# Designing a minibinder against pH 6 antigen

The target is the bacterial pH 6 antigen: MKMKCFAKNALAVTTLMIAACGMANASTVINSKDVSGEVTVKQGNTFHVDFAPNTGEIFAGKQPGDVTMFTLTMGDTAPHGGWRLIPTGDSKGGYMISADGDYVGLYSYMMSWVGIDNNWYINDDSPKDIKDHLYVKAGTVLKPTTYKFTGRVEEYVF

The starting binder is: SLAATYARMKAAPLEEQKKIAREFVKSQLGNPEVVTRALIVFIVLLRPTAGVKFNSPEDAKGKDVTKEEVDELLKNKDMDKLDKILDRVTQ

All structures and binding outcomes here are computed predictions, and none has been measured in an experiment.

Trial 1. The binder takes leucines in place of Asn55 and Asp59, both in a loop. Asn55 rests against target Tyr107 and Ser108 and hydrogen-bonds through its backbone to Ser108 and Trp120, while Asp59 only grazes Tyr107. The pair makes predicted binding far weaker. No reliable bound arrangement emerges, so contacts cannot show which mutation is responsible. The starting binder remains the working design.

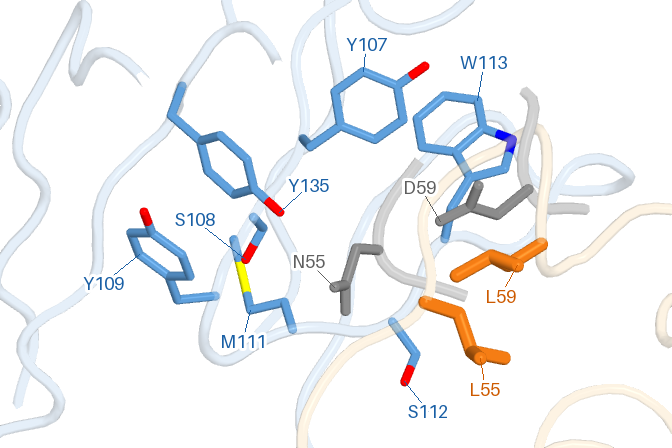
Leucines in place of Asn55 and Asp59 near target Tyr107, Ser108 and Trp113, with old side chains gray, new ones orange and target residues blue. Dashes in these pictures mark polar contacts in a single prediction; only those that persist from model to model count as bonds in the text.

Trial 2. Helix 4 receives phenylalanine in place of Leu73, which has no lasting contact with the target. With this mutation, predicted binding rises, and it joins the working design. Phe73 makes no lasting contact either, but binder Leu2, Tyr6 and Ile40 now meet target Phe158, Asn123 and Val114, respectively, while some other contacts lapse. The larger ring may act indirectly, by adjusting how the binder's helices sit together.

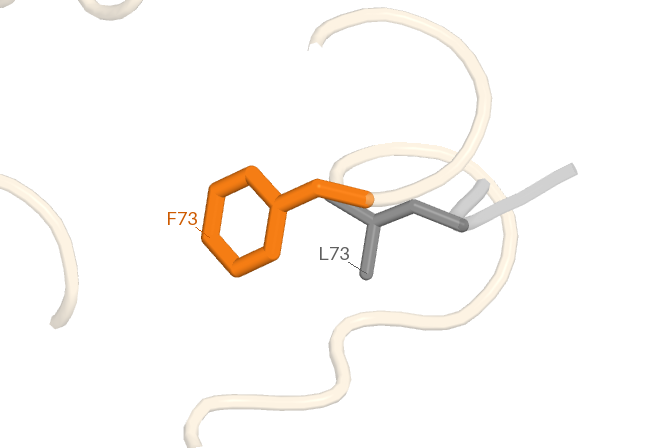
Phenylalanine in place of Leu73, with no target residue near enough to draw.

Trial 3. The mutation is tyrosine in place of Ala3, a helix 1 residue that brushes target Phe158. The variant is predicted to bind about as strongly as the working design and is not kept. Tyr3 lies against target Phe158, but binder Leu2, Tyr6 and Val41 already touch that ring, so further cover may add little.

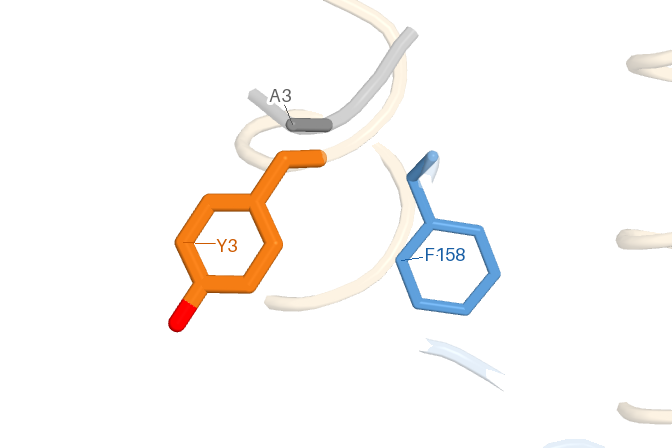
Tyrosine in place of Ala3, beside target Phe158.

Trial 4. The loop takes methionine in place of Phe54 and tryptophan in place of Ser56. Phe54 shares a backbone hydrogen bond with target Trp113, and Ser56 sits against target Tyr107. Our model suggests that the pair greatly hinders recognition of the target, so both are dropped. Met54 only skims target Ser112, Trp56 finds no stable partner, and binder Asn55 loses its backbone bond to target Ser108. The loop seems to be unseated, though this trial cannot separate the two effects.

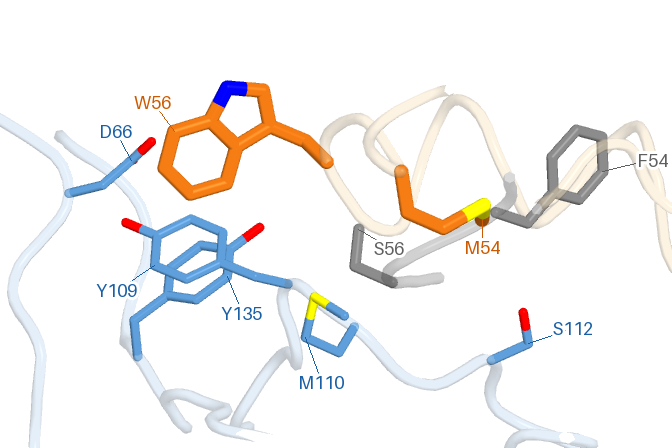
Methionine in place of Phe54 and tryptophan in place of Ser56, with the old binder overlaid on the new pose near target Tyr109, Met110 and Ser112.

Trial 5. Leucine in place of Asn55 now comes alone, at the loop position that touches target Tyr107, Ser108 and Trp120. If tested, it should come out far behind the working design, and Asn55 stays. Leu55 keeps the backbone hydrogen bonds but no longer nestles against target Ser108, and the contacts that arrived with binder Phe73 disappear. A compact polar amide probably suits this closely hydrogen-bonded site better than a branched hydrocarbon.

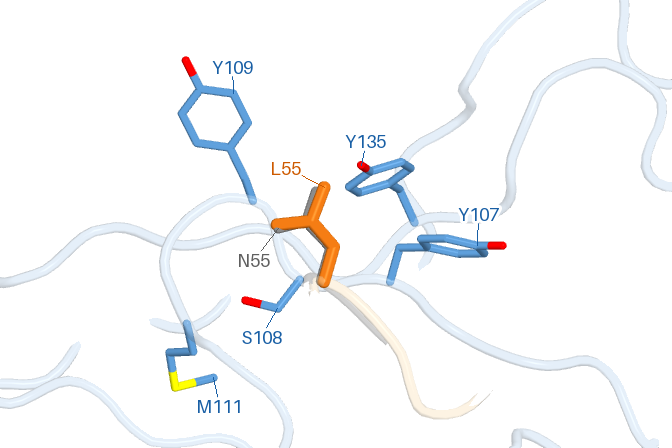
Leucine in place of Asn55, near target Tyr107, Ser108 and Tyr109.

Trial 6. Helix 3 receives tryptophan in place of Ile40, which lies on a hydrophobic patch formed by target Val114, Ile116 and Tyr121. The mutation makes computed binding far weaker and is set aside. Trp40 instead meets target Arg84, Asp117 and Tyr156, hydrogen-bonding to Asp117, while binder Leu2 and Tyr6 lose contacts. The indole is probably too large for the original patch, and its new hydrogen bond does not appear to compensate.

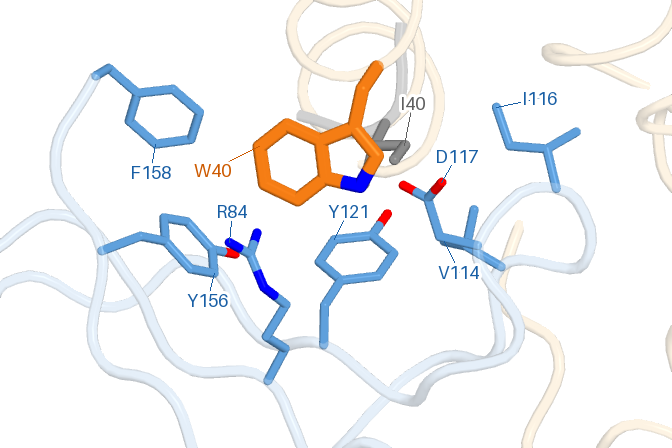
Tryptophan in place of Ile40, among target Arg84, Val114, Ile116, Asp117, Tyr121 and Tyr156.

Trial 7. Helix 3 takes phenylalanine in place of Leu39 and leucine in place of Val44. Leu39 grazes target Ile116, while Val44 fits against target Tyr121, Ile122 and Asn123. With both mutations in place, predicted binding falls sharply, and neither is kept. Phe39 has no regular partner. Leu44 reaches target Tyr156 and Phe158 and makes backbone hydrogen bonds to Tyr121 and Asn123, but leaves Ile122, and binder Ile40 comes off target Val114. The longer leucine may displace the helix, although either mutation could be responsible.

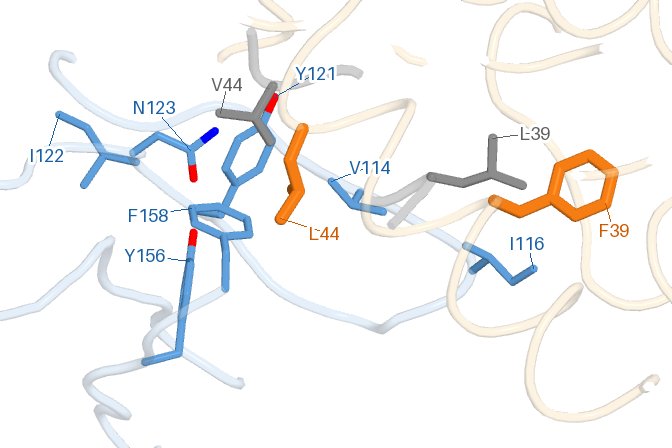
Phenylalanine in place of Leu39 and leucine in place of Val44, near target Ile116, Tyr121, Asn123 and Phe158.

Trial 8. The mutations are glutamine in place of Arg37 in helix 3 and lysine in place of Phe54 in the loop. Arg37 has no settled target contact, and Phe54 pairs its backbone with that of target Trp113. The variant is predicted to bind more strongly than the working design and replaces it. Gln37 just reaches target Val157, while Lys54 keeps the backbone bond and also lies against Trp113. Binder Ser56 gains a hydrogen bond to the backbone of target Leu106, and binder Glu58 meets target Tyr107. Lysine's long chain and positive charge plausibly suit an indole ring, but neither mutation is tried alone.

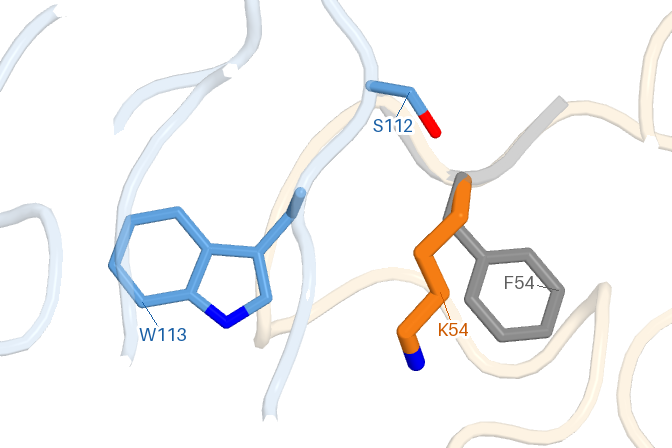
Lysine in place of Phe54, beside target Ser112 and Trp113.

Trial 9. Helix 1 takes phenylalanine in place of Tyr6, which touches target Asn123 and Phe158. Our model suggests that this leaves recognition of the target about the same, and Tyr6 stays. Phe6 keeps both partners, although some loop contacts rearrange. The ring, rather than its hydroxyl, seems to do the work here.

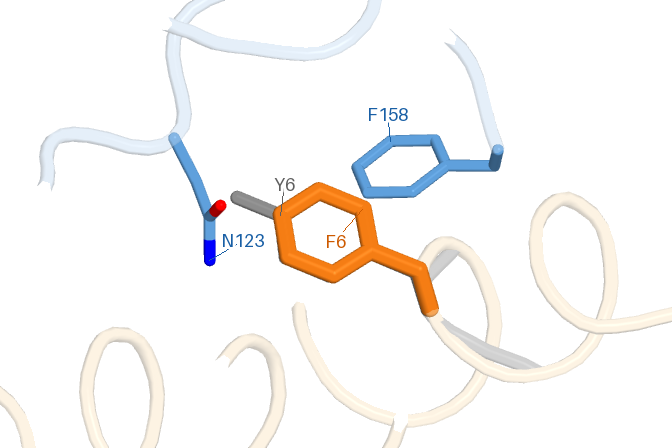
Phenylalanine in place of Tyr6, beside target Asn123 and Phe158.

Trial 10. Helix 3 receives isoleucine in place of Val41, which touches target Phe158 and hydrogen-bonds through its backbone to target Asn123. If tested, this variant should come out ahead of the working design, so it is carried forward. Ile41 preserves both interactions and also reaches target Tyr156. The extra carbon probably fills space beside the two aromatic rings without disturbing its neighbors.

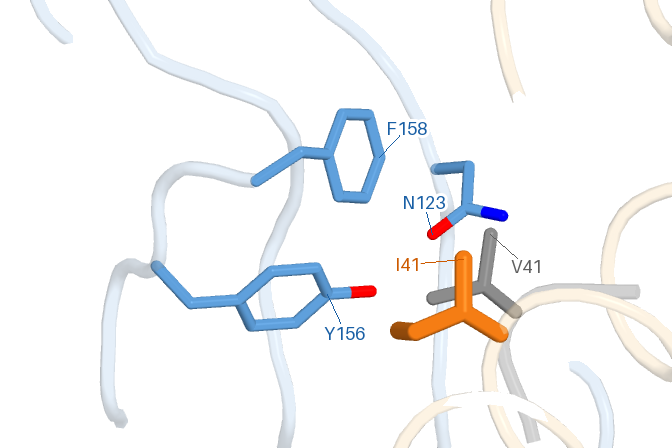
Isoleucine in place of Val41, near target Asn123, Tyr156 and Phe158.

Trial 11. The binder takes valine in place of Tyr6 in helix 1 and glutamate in place of Pro57 in the loop. Tyr6 contacts target Asn123 and Phe158, and Pro57 rests on target Trp113. The pair makes modelled binding far weaker and is discarded. The binder shifts: Val6 retains only Phe158, Glu57 has no lasting contact, and binder Lys54 lets go of target Trp113. Losing either the aromatic ring or the rigid proline could account for this.

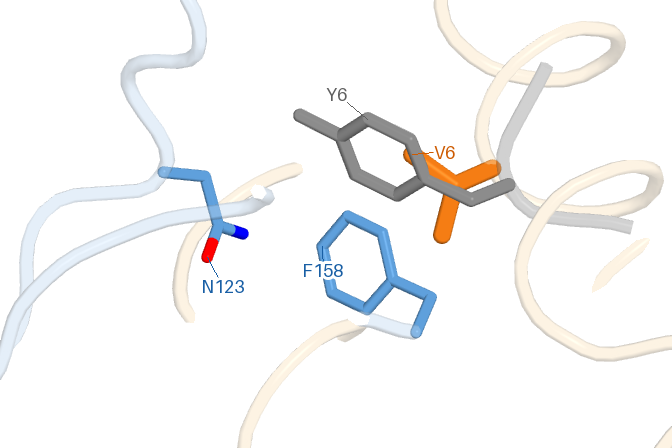
Valine in place of Tyr6, near target Asn123 and Phe158.

Trial 12. The loop takes tyrosine in place of Thr66, which lightly touches target Gly115 and Ile116. With this mutation, predicted binding falls steeply, so Thr66 stays. Tyr66 presses on Gly115, and binder Val65 gains a backbone bond to that glycine. However, binder Val44, Arg47 and Asn55 lose contacts with target Ile122, Ser112 and Tyr107, respectively. Accommodating the ring may pull the wider interface out of position.

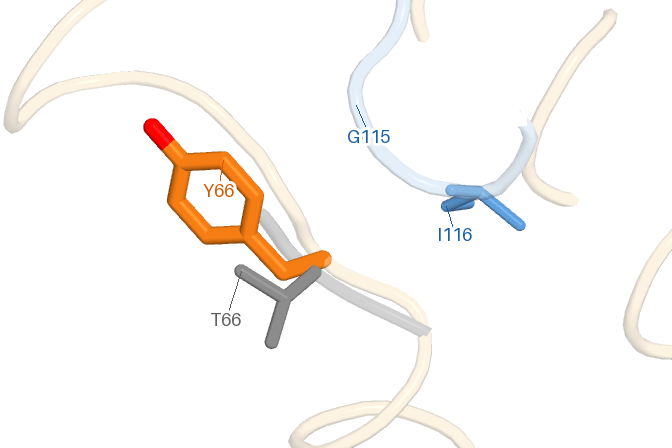
Tyrosine in place of Thr66, beside target Gly115 and Ile116.

Trial 13. The mutation is tyrosine in place of Asp64, a loop residue that touches target Val114 and hydrogen-bonds to the backbone of target Gly115. The variant is expected to bind much less strongly than the working design and is dropped. Tyr64 finds no consistent partner, and binder Arg47 loses its hydrogen bond to target Ser112. A short carboxylate is well suited to accept a bond from a backbone amide, an anchor that tyrosine probably cannot reproduce here.

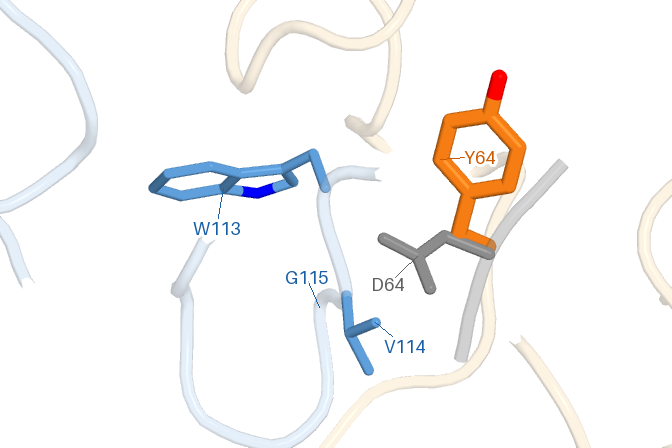
Tyrosine in place of Asp64, near target Trp113, Val114 and Gly115.

Trial 14. The loop receives tyrosine in place of Pro57, whose ring lies on target Trp113. Our model suggests that this severely hinders recognition of the target, and the working design is unchanged. Tyr57 leaves Trp113 and merely brushes target Asn118, while binder Ile43, Val44 and Arg47 lose contacts. Proline likely provides both a compact surface for the indole and a backbone constraint that shapes the loop.

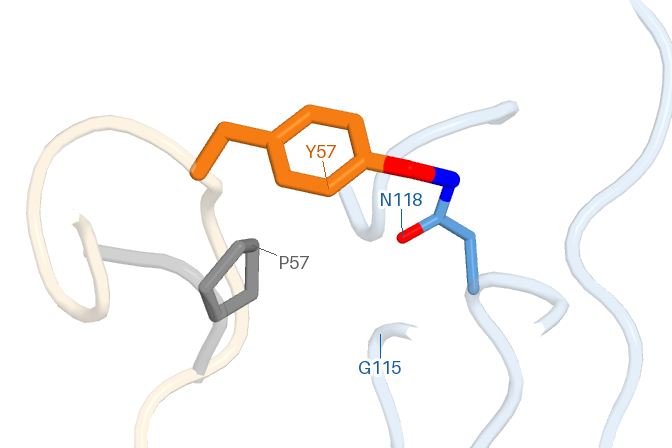
Tyrosine in place of Pro57, with the old binder overlaid on the new pose near target Gly115 and Asn118.

Trial 15. Helix 3 takes isoleucine in place of Val44, which sits against target Tyr121, Ile122 and Asn123. If tested, it should come out behind the working design, so valine stays. Ile44 keeps Tyr121 and Asn123 but trades Ile122 for target Val114, which binder Ile43 no longer touches. This site seems already full with valine, leaving little room for another carbon.

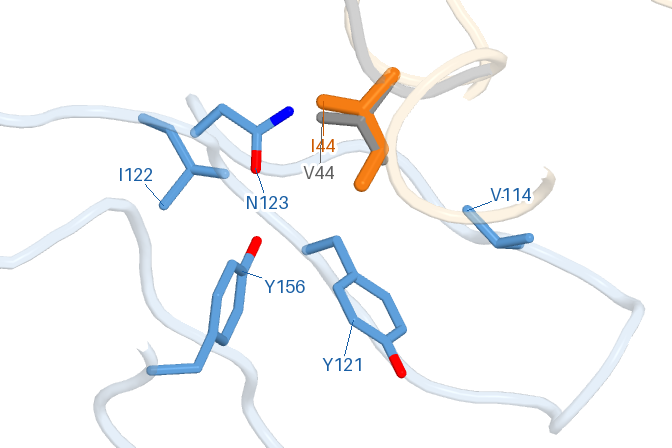
Isoleucine in place of Val44, among target Val114, Tyr121, Ile122 and Asn123.

Trial 16. The mutation is phenylalanine in place of Pro57, the loop's partner for target Trp113. It makes predicted binding far weaker and is not kept. The model cannot place this variant with confidence, so there are no new contacts to read. Together with the tyrosine result, this suggests that an aromatic ring cannot stand in for proline's shape and rigidity.

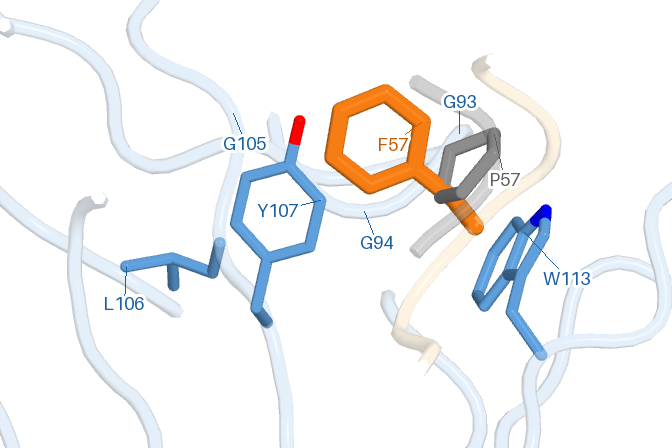
Phenylalanine in place of Pro57, with target Leu106, Tyr107 and Trp113.

Trial 17. Tryptophan in place of Ser56 now comes alone. This loop serine touches target Tyr107 and hydrogen-bonds to the backbone of target Leu106. With tryptophan there, computed binding falls a long way, and Ser56 stays. Trp56 spreads over target Tyr95, Gly105, Leu106 and Tyr107 and bonds to the backbone of Gly94, while binder Asp59 gains a salt bridge to target Lys137. Yet binder Ile43, Arg47 and Lys54 lose contacts with target Val114, Ser112 and Trp113, respectively. The bulky ring probably gains its peripheral contacts at the expense of more valuable central ones.

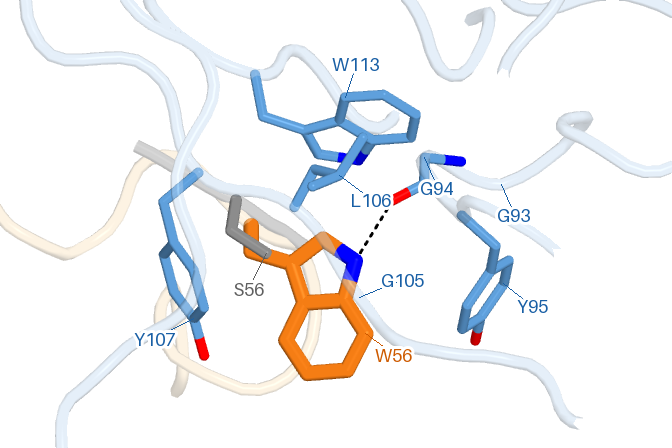
Tryptophan in place of Ser56, near target Gly94, Tyr95, Gly105, Leu106 and Tyr107.

The best design overall carries glutamine in place of Arg37, isoleucine in place of Val41, lysine in place of Phe54 and phenylalanine in place of Leu73. It is predicted to bind far better than the starting binder, with a confidently modelled interface.

Its sequence is: SLAATYARMKAAPLEEQKKIAREFVKSQLGNPEVVTQALIIFIVLLRPTAGVKKNSPEDAKGKDVTKEEVDEFLKNKDMDKLDKILDRVTQ

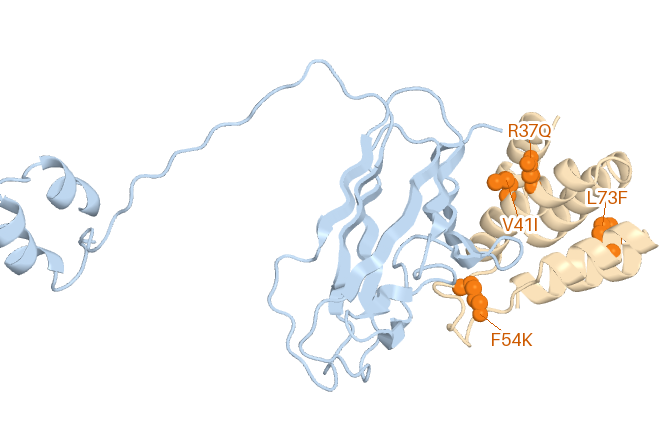
The whole final complex, with the target pale blue, the binder pale orange and side chains that differ from the start as orange spheres.

The predictions favor a binder whose helix 3 presents closely sized aliphatic side chains: Ile40 on target Val114, Ile116 and Tyr121, Ile41 on target Tyr156 and Phe158, and Val44 on target Tyr121 through Asn123. From the same helix, Arg47 hydrogen-bonds to target Ser112 and the Trp113 backbone. On helix 1, either tyrosine or phenylalanine at position 6 covers target Asn123 and Phe158. Phenylalanine at binder position 73 helps, apparently indirectly.

In the binder's loop, the predictions favor small polar residues and proline: Asn55 and Ser56 along target Leu106 through Ser108, Pro57 on target Trp113, and Asp64 at the backbone of target Gly115. Binder Lys54 against target Trp113 is favored too, at least alongside Gln37. They disfavor leucine at binder position 55, tryptophan at 40, enlarging Val44, and the bulky aromatics tried at 56, 57, 64 and 66, even where these add contacts of their own.